Changing a nanobody against a RelE/ParE family toxin

The starting design was a 124-residue nanobody (VHH), modelled against the helices and sheet edge of a RelE/ParE family toxin from a type II toxin-antitoxin system of Desulfovibrionales. All structures and changes in binding described here came from computation, not experiment. Residues are numbered sequentially along each chain, not by an antibody scheme.

Target: MAGDDAAWAVGFTRRAEEDLRGIFAFLSENDGPDIAEAILEKFVRARDSLKELPDRGRIPPELQRVNILSYREIQVAPYRVIYQVNKAAREVYIHVVADGRRNFTELLRERLLMPPVSG

Starting design: QVQLQESGGGLEQAGDSLRLSCAASGLESFPLAMGWFRQAPGKEREFVAYISWSGSSTYYTNSVKGRFTISRDNAKNTVYLQMNSLKPEDTAVYYCARGRRARSSTSESGYDYWGQGTQVTVSS

Co-folded model of the target and the binder:
Amino acid sequence: MAGDDAAWAVGFTRRAEEDLRGIFAFLSENDGPDIAEAILEKFVRARDSLKELPDRGRIPPELQRVNILSYREIQVAPYRVIYQVNKAAREVYIHVVADGRRNFTELLRERLLMPPVSG
Amino acid sequence: QVQLQESGGGLEQAGDSLRLSCAASGLESFPLAMGWFRQAPGKEREFVAYISWSGSSTYYTNSVKGRFTISRDNAKNTVYLQMNSLKPEDTAVYYCARGRRARSSTSESGYDYWGQGTQVTVSS
Repeated sequence: MAGDDAAWAVGFTRRAEEDLRGIFAFLSENDGPDIAEAILEKFVRARDSLKELPDRGRIPPELQRVNILSYREIQVAPYRVIYQVNKAAREVYIHVVADGRRNFTELLRERLLMPPVSG
Repeated sequence: QVQLQESGGGLEQAGDSLRLSCAASGLESFPLAMGWFRQAPGKEREFVAYISWSGSSTYYTNSVKGRFTISRDNAKNTVYLQMNSLKPEDTAVYYCARGRRARSSTSESGYDYWGQGTQVTVSS
């Protein structure tokens, strides 16, 4: 029986794209373009893994602590990749990519829990 | 899910120039390499050029080096192929393709989404 390959679509939000551009620029400047490209390839592989196993990531402890269970994370050391699964659409959205040594309690609150404020 | 739409094909004379565009849309258009392939009548589809996501790495098949230039505008999610000094041998359907990686490959297996193609015809 030929099964339908219902692979998940995985993308980056615009803010997460900005995260990756910033990481790439920083690594290119400080470690050189070869290292920056190698890290970028790891992010592509990590994204591809979510097409296979969208639920593989754990719930970020910072969000679990406040009973927000709708986000997951995987790691591309030293970076944390925060994403959300939309099962109805079979889509995964990567919302945050940031150095795991940062204060994620504050970062995730600002990025995920505070709506855009229009003036 | 990625949708690729080529444009800019047409009929040109040898020695003329033509610029192809490939607009990418959809959830998975970022951050991946892009390539151009072409297929002449009765021949296998062949690699023409690729560009990495960052734009820092480009590569061309030997028959187009020095004549064709691949570039990209990531703000518009668009890749271009500038084709100068066209020859009748460049006559083909040109396909835009999205790479599976941020760096790319000269092999078709390195690409997982393809456009419908745009015809380029070069008369002598």

In CDR1, Leu27 lay on the target's strands, Glu28 formed a hydrogen bond to the backbone of target Val10 and a salt bridge with Lys51, and Phe30, Pro31 and Leu32 made nonpolar contacts. In CDR2, Trp53 rested against target Arg21 and Leu40, with Ser54 beside Phe24 and Glu37. CDR3 reached the helix carrying target Leu40 and Glu41. Each new design was made from, and compared with, the best one so far, called the template.

The first change was S54K in CDR2, where the serine touched target Phe24 and hydrogen-bonded to Glu37. The design ranked lower and could not be placed reliably on the target. Lysine complements glutamate in charge, but it may be too long to replace a short, close-fitting hydroxyl.

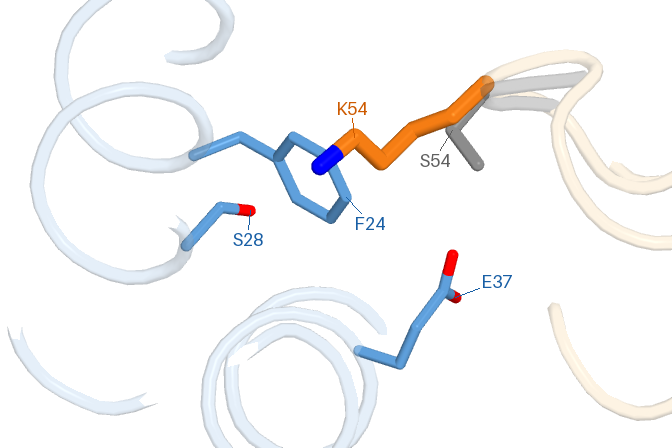
S54K laid onto the template's pose near target Phe24 and Glu37, with the old side chain gray, the new one orange and target residues blue. Dashes in these pictures mark polar contacts in a single prediction; the text follows the consensus of the predictions, so the two can differ.

F30W+R100Y altered two loops. Phe30 in CDR1 sat against target Phe12, Glu17 and Leu20, while Arg100 in CDR3 only grazed target Val44, Arg47 and Asp48. The pair was predicted to impair binding, and the pose became uncertain. Tryptophan may have crowded the phenylalanine's site, though the tyrosine could also be responsible.

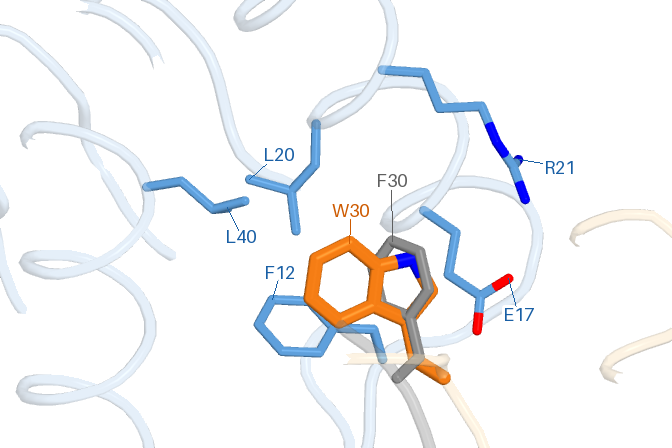
F30W among target Phe12, Glu17, Leu20, Arg21 and Leu40.

L32I moved the branch point of a CDR1 side chain that leaned on target Val44. The ranking was essentially unchanged, and the template stayed. Isoleucine made no consistent contact with the target, suggesting that this particular contact contributed little.

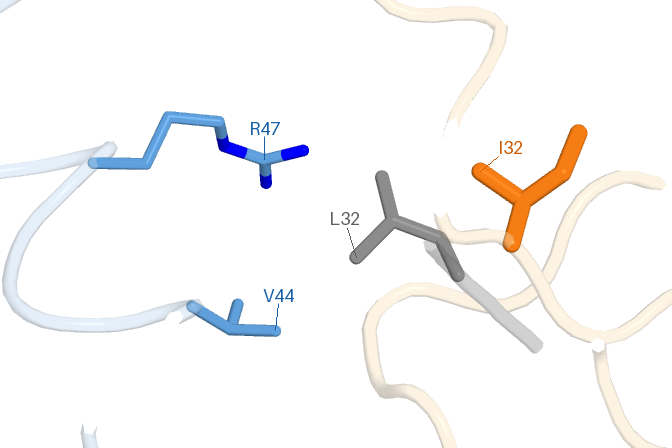
L32I beside target Val44 and Arg47.

In CDR3, R103H replaced an arginine that brushed target Glu37 and Glu41. This design performed like the template in silico and was not kept. Histidine hydrogen-bonded to Glu41 through both backbone and side chain. Those bonds may merely have made up for losing a positive charge near an acidic surface.

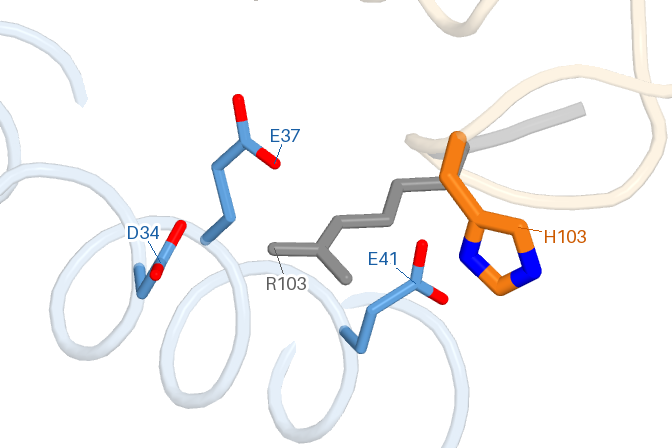
R103H near target Asp34, Glu37 and Glu41.

L27G removed the CDR1 side chain that covered target Ala9, Val10, Gly11, Glu91 and Tyr93. It was predicted to destabilize the complex, and no dependable pose emerged. Glycine probably left this strand surface uncovered while also loosening the loop.

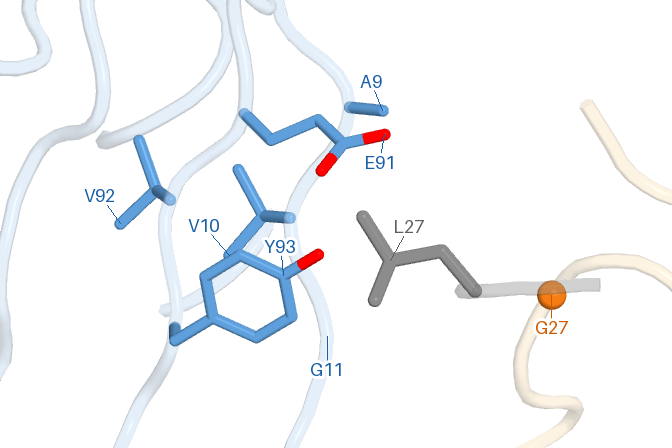
L27G laid onto the template's pose over target Ala9 to Gly11 and Glu91 to Tyr93.

L32P put proline in place of the binder leucine touching target Val44. The design underperformed in silico, with its placement in doubt. Since isoleucine had lost that contact without penalty, the likelier cause was proline's rigid ring and missing amide hydrogen, which could distort CDR1.

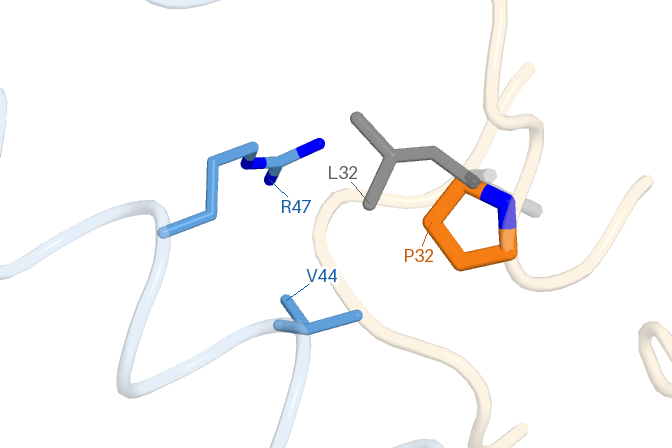
L32P next to target Val44 and Arg47.

R101K exchanged one basic residue for another in CDR3, where the arginine lay against target Glu41. Predicted binding stayed about level, so the template was retained. Lysine only skimmed target Glu41 and Val44, and binder Arg98 no longer sat close to target Lys51. Arginine's contact here appeared dispensable.

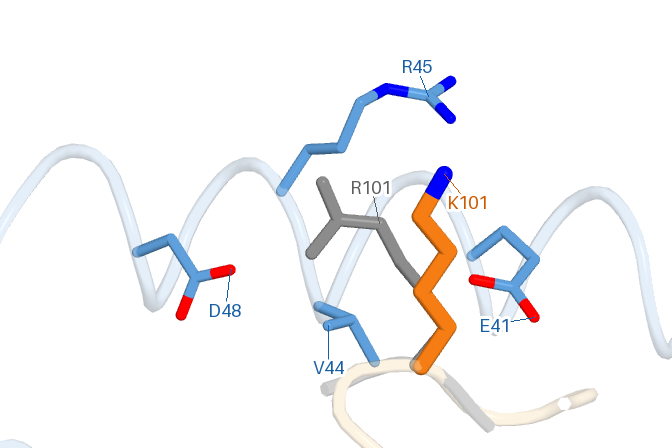
R101K near target Glu41, Val44, Arg45 and Asp48.

L27A+P31G shortened two CDR1 residues: the leucine on the target's strands and the proline touching target Phe12. The combination ranked lower and gave no trustworthy pose. Lost coverage at position 27 would agree with the L27G result, but added flexibility at position 31 could have contributed.

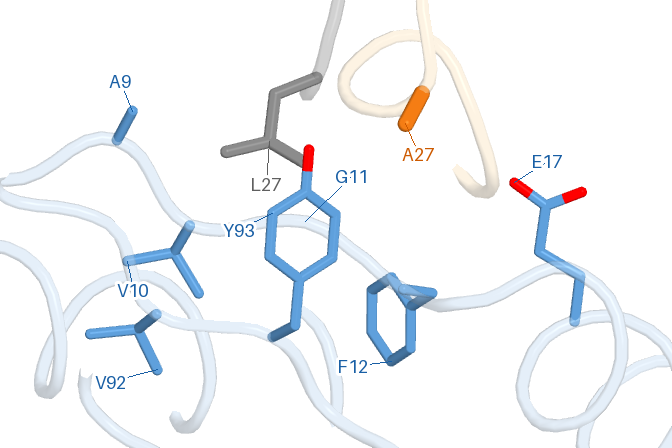
L27A with target Ala9 to Phe12, Glu17, Val92 and Tyr93.

L27M offered the same strand patch, around target Ala9 and Tyr93, a longer, unbranched side chain in place of leucine. It outperformed the template in silico and replaced it. Methionine contacted target Ala9, Val10, Glu91 and Tyr93, while binder Pro31 lost its contact with target Phe12. The contacts alone did not explain the gain. Methionine may mould itself better to the strands while keeping the nonpolar bulk that glycine and alanine lacked.

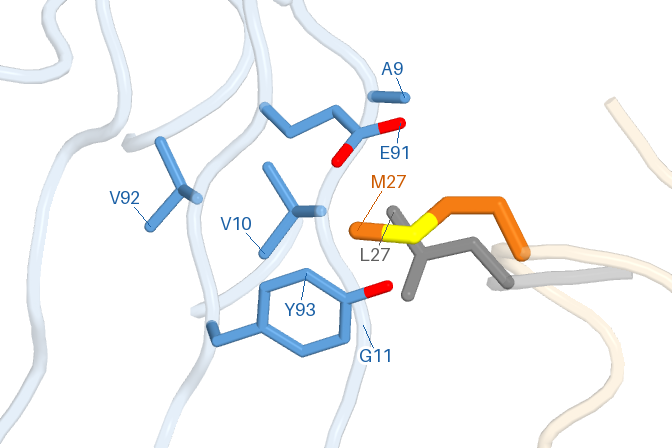
L27M over target Ala9 to Gly11 and Glu91 to Tyr93.

S54D introduced an acid at the CDR2 serine that met target Phe24 and hydrogen-bonded to Glu37. The design was predicted to bind far worse and had no reliable pose. Aspartate would be expected to repel Glu37 and could not donate a hydrogen bond to it. With lysine also ranking lower, the site seemed to prefer a small, neutral donor.

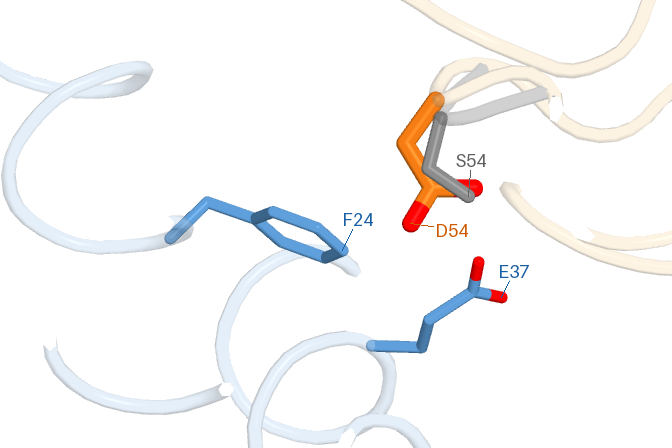
S54D laid onto the template's pose beside target Phe24 and Glu37.

L32V+S52D changed the CDR1 leucine on target Val44 together with a CDR2 serine at the fringe of target Glu37. This design ranked far lower, and its position on the target was unresolved. Another acid near Glu37 was the more plausible cause, given S54D and the tolerance of isoleucine at position 32, but neither change was tested alone.

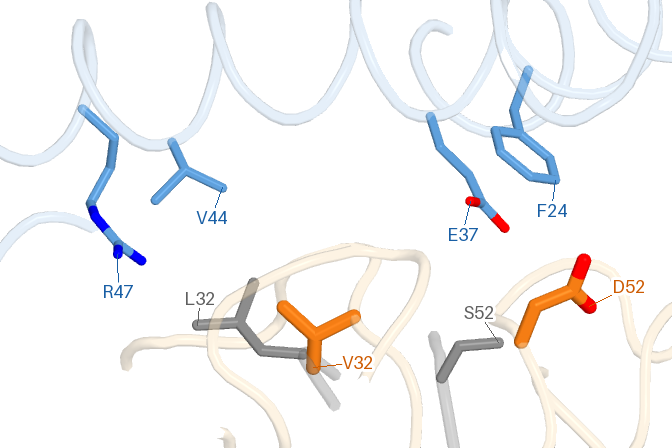
L32V+S52D with target Phe24, Glu37, Val44 and Arg47.

P31L+A102V enlarged one residue each in CDR1 and CDR3. Pro31 by then only lightly touched target Glu17 and Arg21, while Ala102 contacted target Leu40 and hydrogen-bonded to Glu41 through its backbone. The pair was predicted to stabilize the complex and became the template. Val102 kept that bond and spread across target Glu37, Leu40 and Glu41, whereas Leu31 had no persistent contact in this model. Binder Ser52 gained a hydrogen bond to Glu37, and Ser54 nestled against the same glutamate. Fuller packing along the helix is a reasonable explanation, although the credit cannot be divided between the changes.

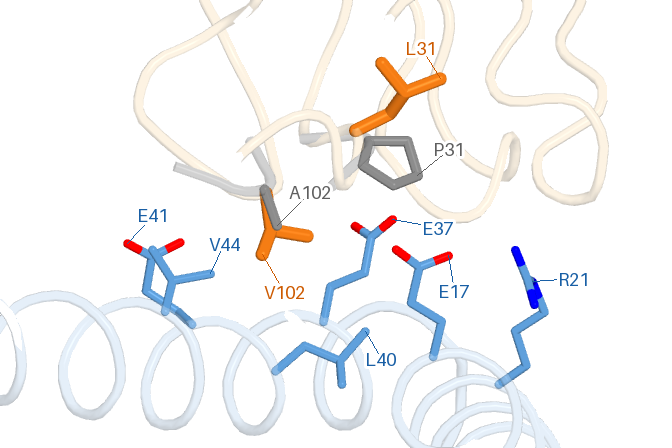
P31L+A102V with target Glu17, Arg21, Glu37, Leu40, Glu41 and Val44.

F30N put a small polar group in place of the CDR1 ring that met target Phe12, Glu17 and Leu20. It underperformed in silico. Asparagine touched and hydrogen-bonded to Glu17 but lost the contacts with Phe12 and Leu20. Binder Leu31 reached target Leu20 and Arg103 reached Glu37, while Ser54 packed less closely there and binder Gln1 left target Ala9. The new bond apparently could not repay the lost aromatic packing.

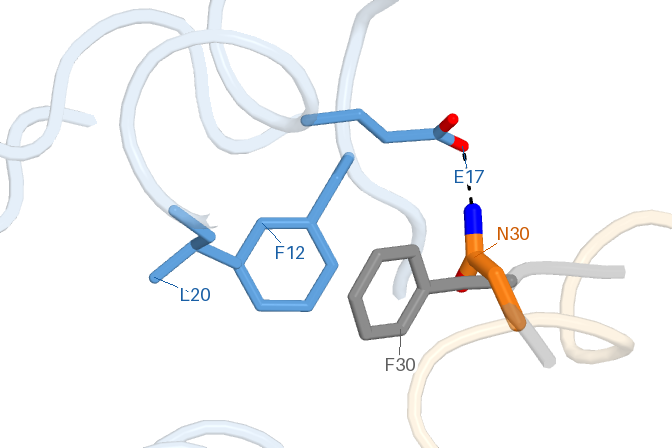
F30N facing target Phe12, Glu17 and Leu20.

S56L replaced a CDR2 serine that touched target Pro33 and hydrogen-bonded to Glu37. The two designs ranked about equally, and the serine stayed. Leucine gave up both interactions and lay against target Phe24, while binder Arg103 gained contact with Glu37. The gains and losses seem to have cancelled.

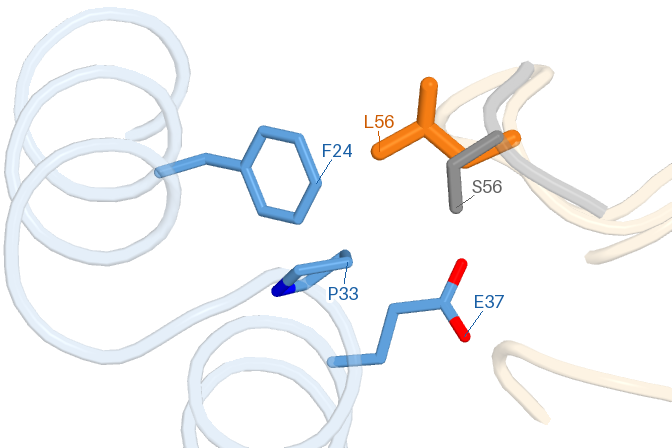
S56L near target Phe24, Pro33 and Glu37.

R101G stripped away the CDR3 side chain resting on target Glu41. The change was predicted to improve binding and was carried forward. Glycine made only glancing contact with target Glu41 and Val44, and binder Gln1 lost its contact with target Ala9, so no new interaction accounted for the result. As lysine had been neutral, the benefit may have come from shedding a long side chain or freeing the backbone next to Val102.

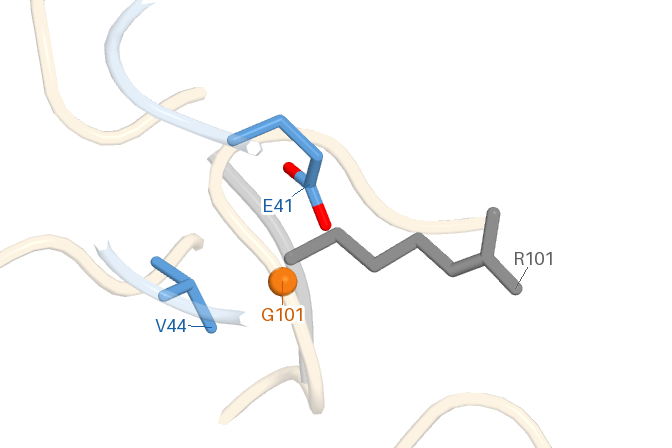
R101G beside target Glu41 and Val44.

F30N was then made on this template, where the phenylalanine still lay against target Phe12, Glu17 and Leu20. Again the design was predicted to bind worse. Asparagine hydrogen-bonded to both Glu17 and the backbone of Phe12. Binder Leu31 and Trp53 picked up target Leu20, and the Arg103 backbone bonded to target Glu41, but Met27, Leu31 and Ser54 lost packing against target Gly11, Leu40 and Glu37, respectively. Even with more hydrogen bonding, a polar residue seemed a poor substitute for the ring.

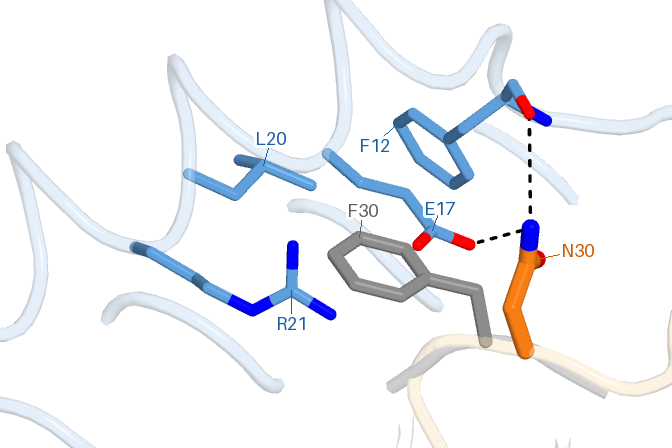
F30N with target Phe12, Glu17, Leu20 and Arg21.

R98L removed a positive charge in CDR3 that sat close to target Arg47. The design ranked higher and became the template. Leucine formed no lasting contact with the target, so relief of charge repulsion was the likely reason. Elsewhere, the backbone of binder Ser54 gained a hydrogen bond to target Glu37, and that of framework Asn74 gained one to target Arg21.

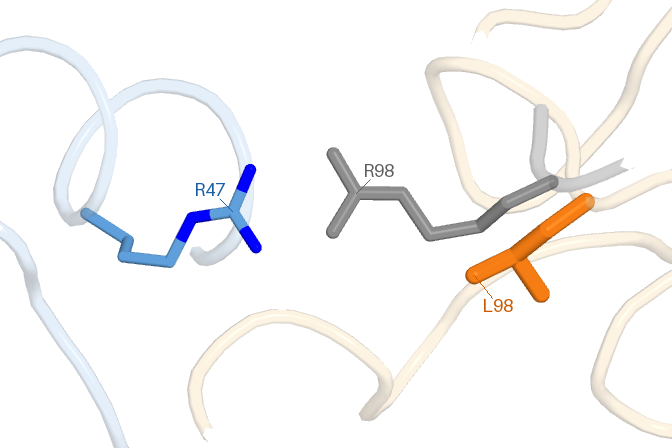
R98L near target Arg47.

The best design overall carried L27M+P31L+R98L+R101G+A102V. It ranked far higher than the starting design, and its interface was predicted with confidence. In this model, binder Leu31 lay against target Leu40 and Val44, and binder Arg103 formed salt bridges with target Asp34 and Glu37.

Final design: QVQLQESGGGLEQAGDSLRLSCAASGMESFLLAMGWFRQAPGKEREFVAYISWSGSSTYYTNSVKGRFTISRDNAKNTVYLQMNSLKPEDTAVYYCALGRGVRSSTSESGYDYWGQGTQVTVSS

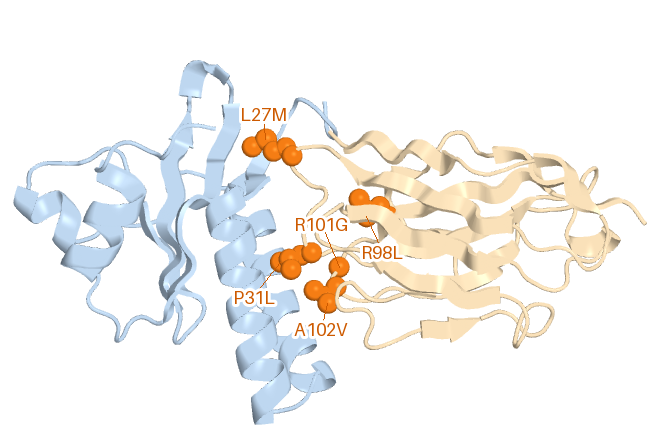
The final complex, with the target pale blue, the binder pale orange and side chains that differ from the start shown as orange spheres.

Against this target, the predictions favor a binder with nonpolar side chains across the strands and neighbouring helices: methionine at position 27 over target Ala9 to Gly11 and Tyr93, and phenylalanine at 30 against target Phe12 and Leu20. Leucine at 31 and valine at 102, favored as a pair, flank target Leu40. Binder Glu28 and Trp53 also held their places in the interface, though neither was varied.

Around target Glu37, the predictions favor small, neutral hydrogen-bond donors, especially serine at binder position 54, supported by Ser52 and a more replaceable Ser56. In CDR3, they favor glycine at 101 and an uncharged residue at 98, near target Arg47. They argue against acids facing Glu37, lysine at 54, proline at 32, removing the bulk at 27, and trading the ring at 30 for hydrogen bonds.